Scientist: A tryptophan on a strand, beside a short helix, marks this site on a bacterial DUF4440 domain-containing protein.

The target sequence is: MKMQPALRDHQSAETMNELRALNARFIHNFVTSDVPAHDAILHPSFINIWPTGQRWDRATYLKYWATAFDPEVIVYWDVRDELITVVGDVALVRSTNKYTRRDGSEVTGMTTYTDTYLFENGAWKCIQAQLTAVAPEHYPADDTIVSVYIEGKLQPRAS

The starting 73-residue minibinder is: SENERENERIIAALDIAENLAKYLVFGDREALREALKIAAKELPKFTEEDFAFLAMFTGQVVMKFAREKRKAQ

This is the structural model for those sequences.
């Protein structure tokens, strides 16, 4: 009577760890402007959908990535409220980033990324990123923070 | 398609901004020529939103390059 739940549970646990590592890599690539590393995790058909609904193709997105992050402007960046859902060969990797920008006056906000990964040829590749601007009444709590960058530098985990 | 044309305008804006920033910060005259060449071809197609993006992104890249130049001195 052995169904495949144990195989799926085991594969799911390993898959979850891999996807968490990919999400950390995704954010690290942004904060460090590491275009080659980011290129390596994007599917050939990748698109980015901005909160305005504007769609950027892979080439446009990667070119923007090279200069999008400035640690003297984006002085705070975190990853919080990470939620990963796996359905077969598709994964929805969701997390929210709190940021503080200083380019005249201080502006703090949050954006949720819903990143869609596809498992092909033994690897997860991000095929779509969708961004949602988060209203302040829906900000995830600080106790959901998984990583923090200050002026582009990853902070040690709390002991 | 409309999305393809939009992405072409975005790429043009990114290229213009980077080349202008190279000229403004490092004095790269070849970059200025390239920026003007792209602008002559592509700016007539720009919407108001495209110009706003160009203005914002040019400022961002100029400031980034200026900081990098300061650190190298």
């Amino acid at each position: 009577m052995k169904m495949q739940p144990a195989l799926r549970d085991h594969q799911s646990a390993e898959t979850m760890n891999e996807l968490r590592a990919l999400n950390a890599r995704f954010i690290h690539n942004f904060v460090t402007s590491d275009v080659p590393a980011h290129d390596a995790i994007l599917h050939p058909s990748f698109i980015n959908i901005w909160p305005t609904g504007q769609r950027w193709d892979r080439a446009t997105y990667l070119k923007y990535w090279a200069t999008a992050f400035d640690p003297e402007v984006i002085v705070y960046w975190d990853v919080r409220d990470e939620l990963i859902t796996v359905v077969g060969d598709v994964a929805l990797v969701r997390s929210t980033n709190k940021y503080t920008r200083r380019d005249g006056s201080e502006v703090t906000g949050m954006t949720t990324y819903t990143d869609t990964y596809l498992f092909e040829n033994g690897a997860w590749k991000c095929i779509q990123a969708q961004l949602t601007a988060v209203a302040p009444e829906h900000y995830p709590a600080d106790d959901t923070i998984v990583s923090v960058y200050i002026e582009g530098k990853l902070q040690p985990r709390a002991s | 398609s409309e999305n393809e044309r939009e992405n072409e305008r975005i790429i043009a804006a990114l290229d213009i901004a980077e080349n202008l920033a190279k000229y403004l910060v490092f004095g790269d005259r070849e970059a200025l020529r390239e920026a003007l060449k792209i602008a002559a071809k592509e700016l007539p197609k720009f919407t108001e939103e495209d110009f706003a993006f160009l203005a914002m992104f040019t400022g961002q890249v100029v400031m980034k390059f200026a900081r990098e130049k300061r650190k190298a001195q």

Colleague: Every structure here, and every gain, loss or lack of change, is estimated by computation rather than measured.

Scientist: What do N3->Y and I11->Q do in the binder's first helix?

Colleague: Predicted binding is improved. Y3 still rests against target R55 and now reaches D57, hydrogen bonding to its backbone. Q11 keeps isoleucine's contacts with target T60 and K63, while its amide adds a hydrogen bond to T60. Either could help, and both enter the parent sequence, the best design so far.

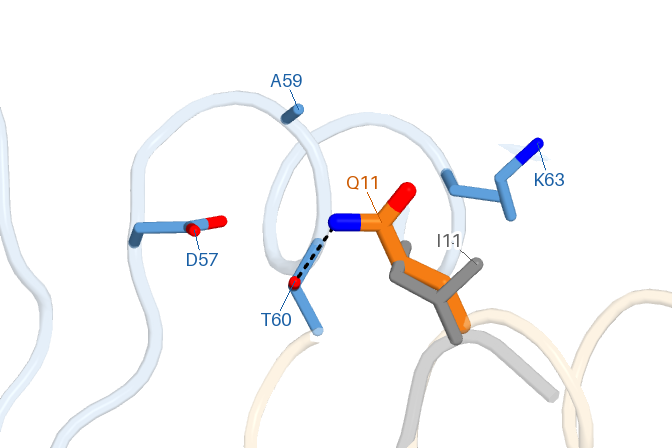
I11->Q near target D57, T60 and K63, with the old side chain gray, the new one orange and target residues blue. In every panel, a dashed line is a polar contact in that particular model; the text follows the consensus of the predictions, so the two can differ.

Scientist: And Y3->N, with Q60->M and E68->R in the third helix?

Colleague: Predicted binding is essentially unchanged, so the parent sequence stays. N3 trades the ring's contacts for a hydrogen bond to the backbone of target R55. M60 only grazes target A68, and binder position 68 makes no lasting contact either way.

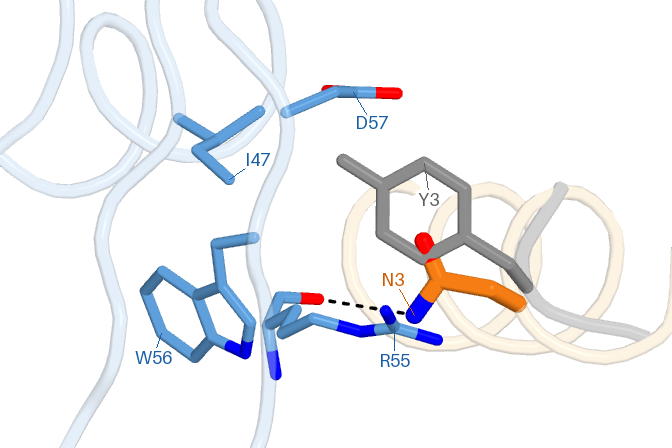
Y3->N near target R55, W56 and D57.

Scientist: What about I10->H and K64->Y?

Colleague: Predicted affinity falls sharply, and the binder cannot be placed reliably. I10 lies against target W56 and T60, where histidine may be too polar. K64 hydrogen bonds to the backbone of target F69 beside acidic D70, which probably suits lysine better than tyrosine.

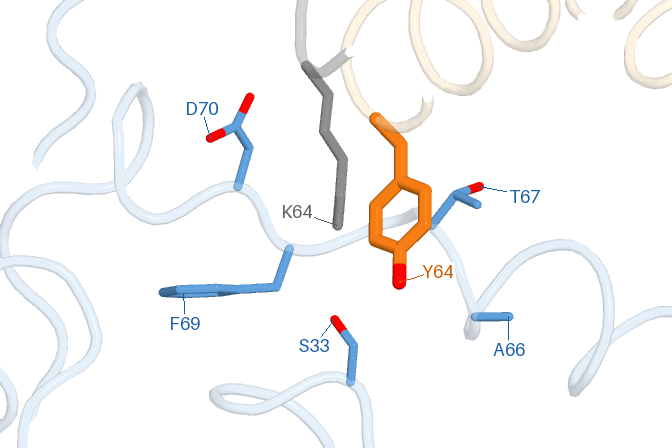
K64->Y near target T67, F69 and D70.

Scientist: How do I10->V, F57->W and Q60->M fare?

Colleague: The modelled interaction is about as strong, and none is kept. Valine preserves the contacts with target W56 and T60. W57, like phenylalanine, meets target Y64, adding A68 and a hydrogen bond to T67, while M60 merely brushes the target. The extra contacts bring no evident benefit.

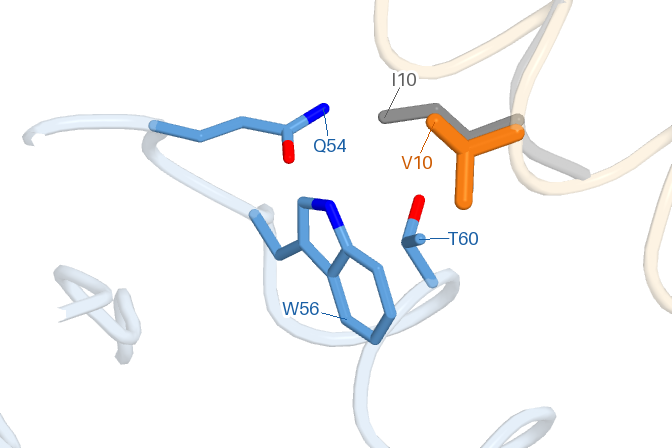
I10->V near target Q54, W56 and T60.

Scientist: Suppose we take E6->W, Q11->N and D15->N?

Colleague: That is expected to hurt badly, and no dependable binding arrangement emerges. In the parent sequence, E6 and Q11 hydrogen bond to target Q54 and T60, and D15 pairs with target K63. Added bulk, shorter reach and lost charge could each break a link.

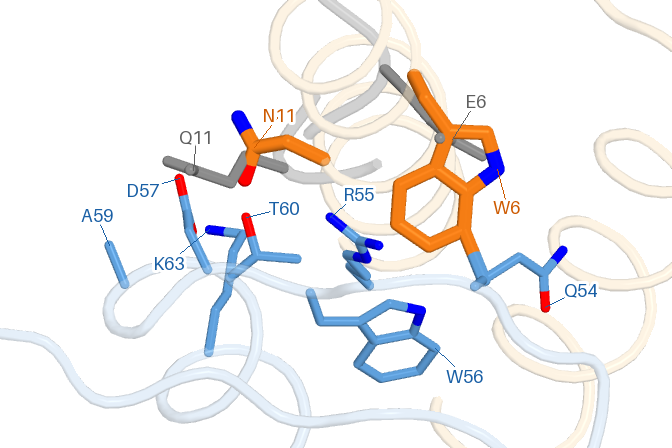
Q11->N and E6->W near target Q54, T60 and K63.

Scientist: What happens with L14->K and F53->L?

Colleague: The variant underperforms heavily in silico, with its placement uncertain. L14 normally nestles against target K63 and Y64, so lysine would plausibly bring like charges together. L53 also gives up the ring that meets target W56.

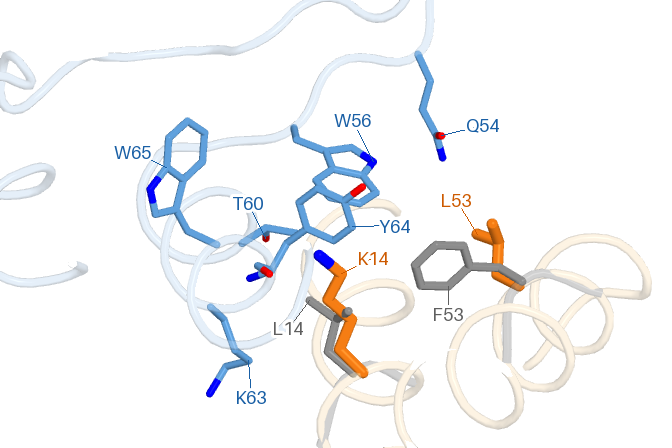
L14->K and F53->L overlaid on the parent pose, near target W56, K63 and Y64.

Scientist: And I10->W with F57->G?

Colleague: The modelled interaction gets much weaker, leaving no trustworthy structure. Tryptophan may crowd target W56 and T60 where isoleucine fits. Glycine removes the ring lying against target Y64 and may loosen the binder's helix.

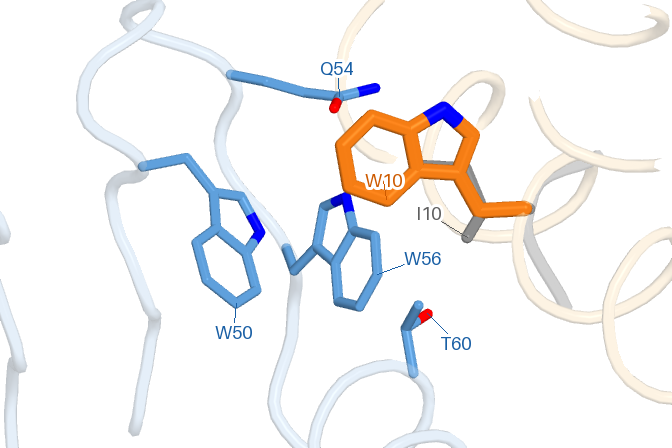
I10->W overlaid on the parent pose, near target W56 and T60.

Scientist: What comes of R33->A in the second helix, with F53->Q and Q60->M?

Colleague: Predicted affinity rises greatly, and all three join the parent sequence. Q53 exchanges phenylalanine's contact with target W56 for a hydrogen bond to Q54, and binder F57 now meets W56. Nonpolar M60 settles against target Y64 and A68, where glutamine had no stable contact, and binder V61 also reaches A68. Position 33 stays off the interface. Since M60 only grazes the target in earlier variants, its fit may depend on the accompanying edits.

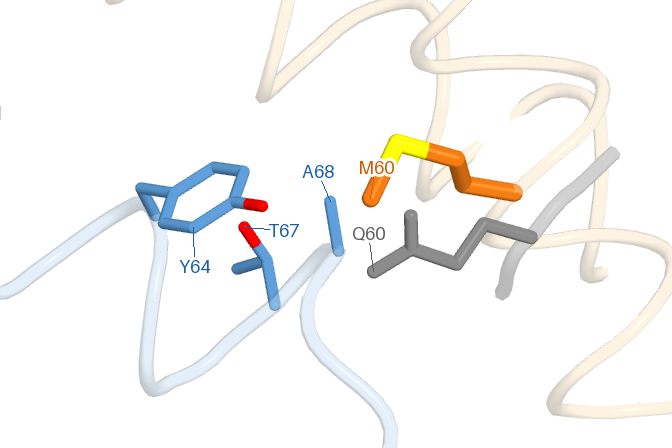
Q60->M near target Y64, T67 and A68.

Scientist: From there, what about Q11->D and D15->Y?

Colleague: Predicted binding is reduced. D11 forms a salt bridge with target K63 but loses the hydrogen bond to T60, while Y15 surrenders the existing bridge to K63. In effect, one charge pair moves and a hydrogen bond disappears.

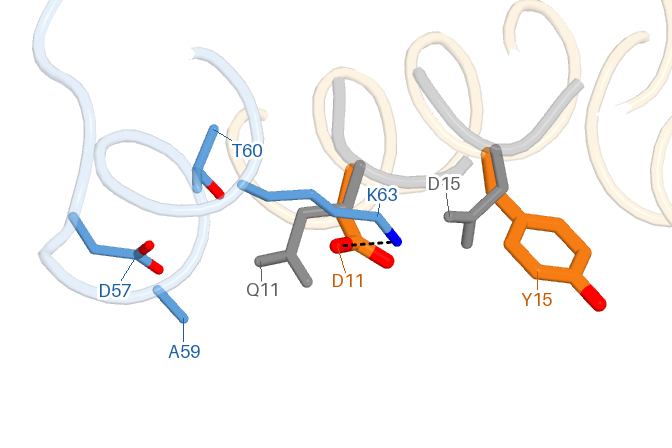
Q11->D and D15->Y near target T60 and K63.

Scientist: And I10->M with Q11->H?

Colleague: This variant underperforms in silico. Methionine only skims target W56 and T60, suggesting that branched isoleucine fits more snugly. H11 keeps target K63 but loses T60, and binder E6 loses its hydrogen bond to target Q54.

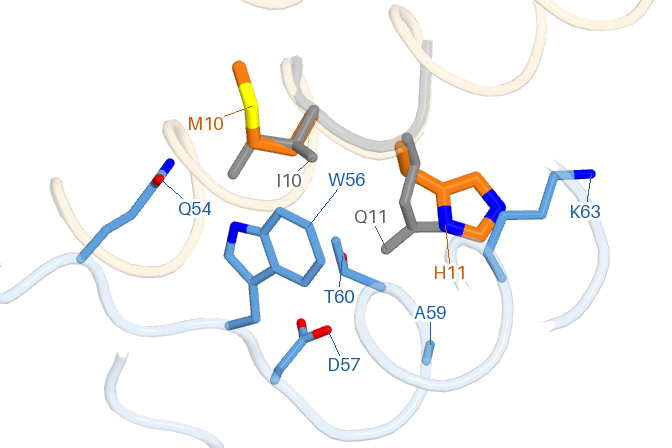
Q11->H and I10->M near target W56, T60 and K63.

Scientist: How about E6->L, N7->L and R67->Y?

Colleague: Predicted affinity falls steeply, with no reliable placement. Leucine's side chain cannot reproduce N7's hydrogen bonds to target T60 and the backbone of R55 and D57, or E6's to target Q54. Tyrosine cannot replace R67's salt bridge with target D70. Any of these losses could matter.

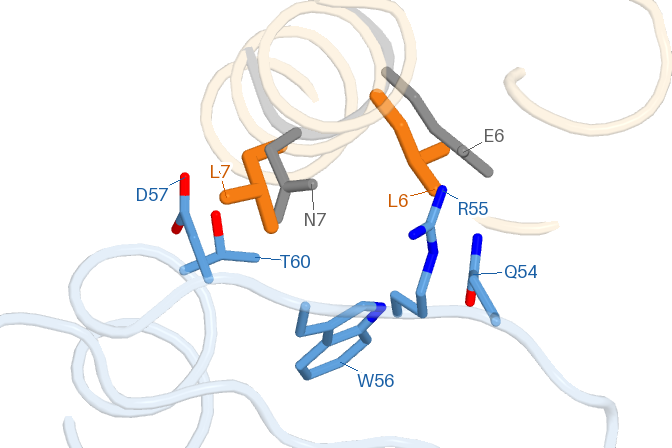
N7->L and E6->L overlaid on the parent pose, near target Q54, R55, D57 and T60.

Scientist: What do K64->R and K71->E do, late in the third helix?

Colleague: They are expected to hurt. Arginine retains lysine's hydrogen bonds to the backbone of target T67 and F69, though it no longer packs against F69. E71 turns a salt bridge with target E72 into neighbouring negative charges, a plausible cost.

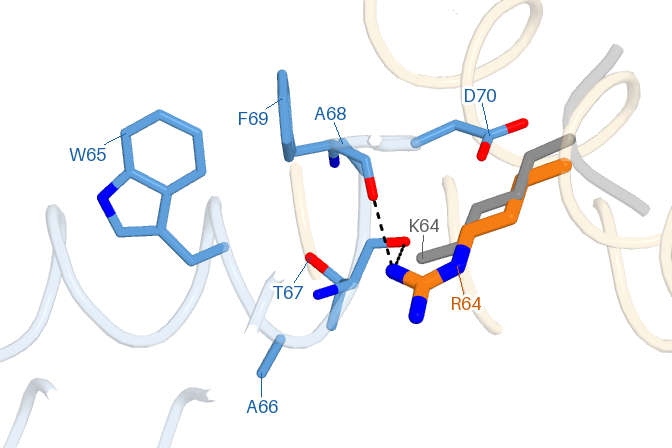
K64->R near target T67, F69 and D70.

Scientist: And I10->F, Q53->F and K71->H?

Colleague: Predicted binding is greatly reduced. Both new phenylalanines touch target W56, but F10 loses target T60 and F53 loses the hydrogen bond to target Q54. H71 lets go of target E72. More aromatic contact apparently cannot compensate.

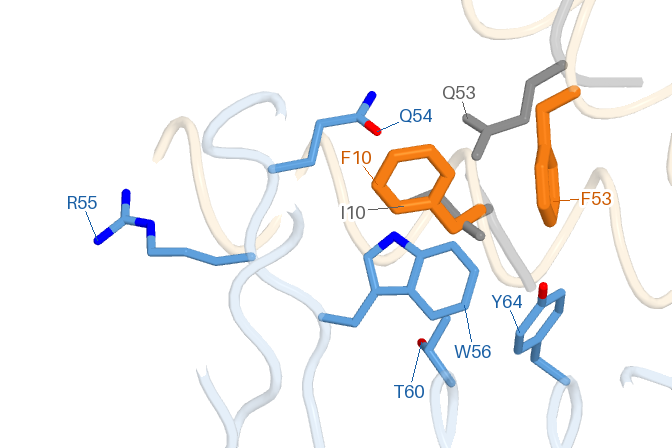
I10->F and Q53->F near target Q54, W56 and T60.

Scientist: What follows from Y3->Q and F57->S?

Colleague: The modelled interaction gets far weaker. Q3 loses target D57 but hydrogen bonds to R55. Small, polar S57 loses both target W56 and Y64, and binder Q53's hydrogen bond goes too. The missing phenylalanine is the likelier cause, though the pair doesn't isolate it.

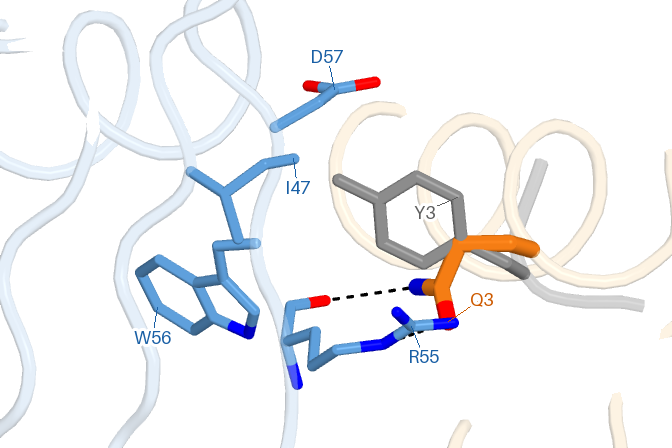
Y3->Q near target R55, W56 and D57.

Scientist: What about Y3->R with L14->A?

Colleague: That underperforms severely in silico and yields no convincing complex. Arginine may repel target R55, where tyrosine rests, and alanine is probably too short to fill leucine's place against target K63 and Y64.

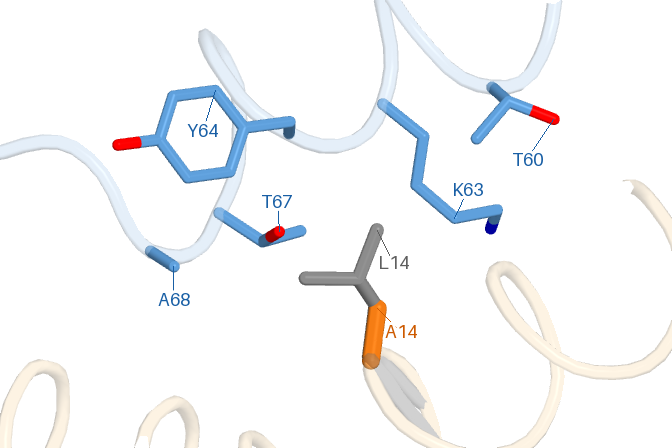
L14->A overlaid on the parent pose, near target K63 and Y64.

Scientist: And Y3->F, N7->Y and M60->E?

Colleague: Predicted affinity falls a long way, and the binding geometry is unresolved. F3 lacks only a hydroxyl, but bulky Y7 probably disrupts asparagine's hydrogen bonds to the target strand. E60 would put charge against target Y64 and A68.

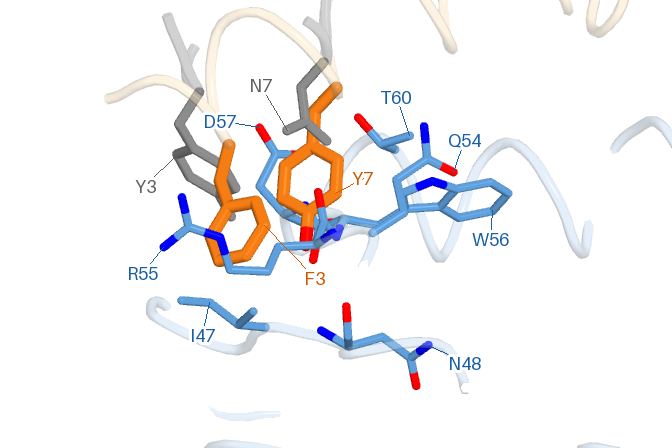
Y3->F and N7->Y overlaid on the parent pose, near target R55, D57 and T60.

Scientist: How do Y3->L and E6->H compare?

Colleague: Predicted binding is about the same, so neither is kept. L3 holds target R55 but loses D57, and H6 only brushes target Q54. Binder E49 now hydrogen bonds to Q54, perhaps standing in for E6.

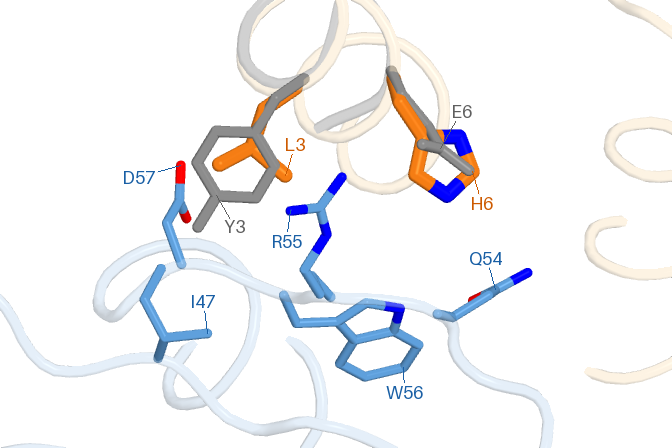
Y3->L and E6->H near target Q54, R55 and D57.

Scientist: Which design is best overall?

Colleague: The one carrying N3->Y, I11->Q, R33->A, F53->Q and Q60->M, which far outperforms the start in silico and has a confidently predicted interface.

Its sequence is: SEYERENERIQAALDIAENLAKYLVFGDREALAEALKIAAKELPKFTEEDFAQLAMFTGMVVMKFAREKRKAQ

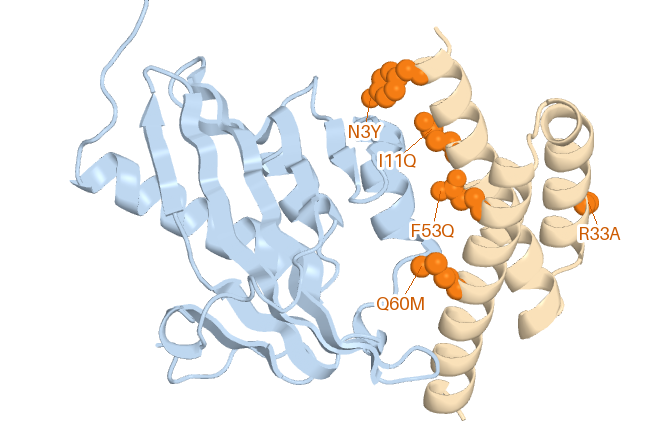
The final complex, with the target pale blue, the binder pale orange and side chains that differ from the start as orange spheres.

Scientist: So what does this target want from a binder?

Colleague: The predictions favor a fitted nonpolar centre over target W56, Y64 and A68: isoleucine or valine at binder position 10, leucine at 14, an aromatic at 57 and methionine at 60. Around it, they favor amides at 7, 11 and 53 to hydrogen bond with the target's strand and T60, and lysine at 64 for the backbone of target T67 and F69. Binder D15, R67 and K71 supply charges opposite to target K63, D70 and E72. Positions 3 and 6 seem more tolerant.

Because the edits come in groups, these preferences are inferences. The predictions disfavor variants with rings at 10, small residues at 14 or 57, no amide at 7, or like charges facing each other across the interface.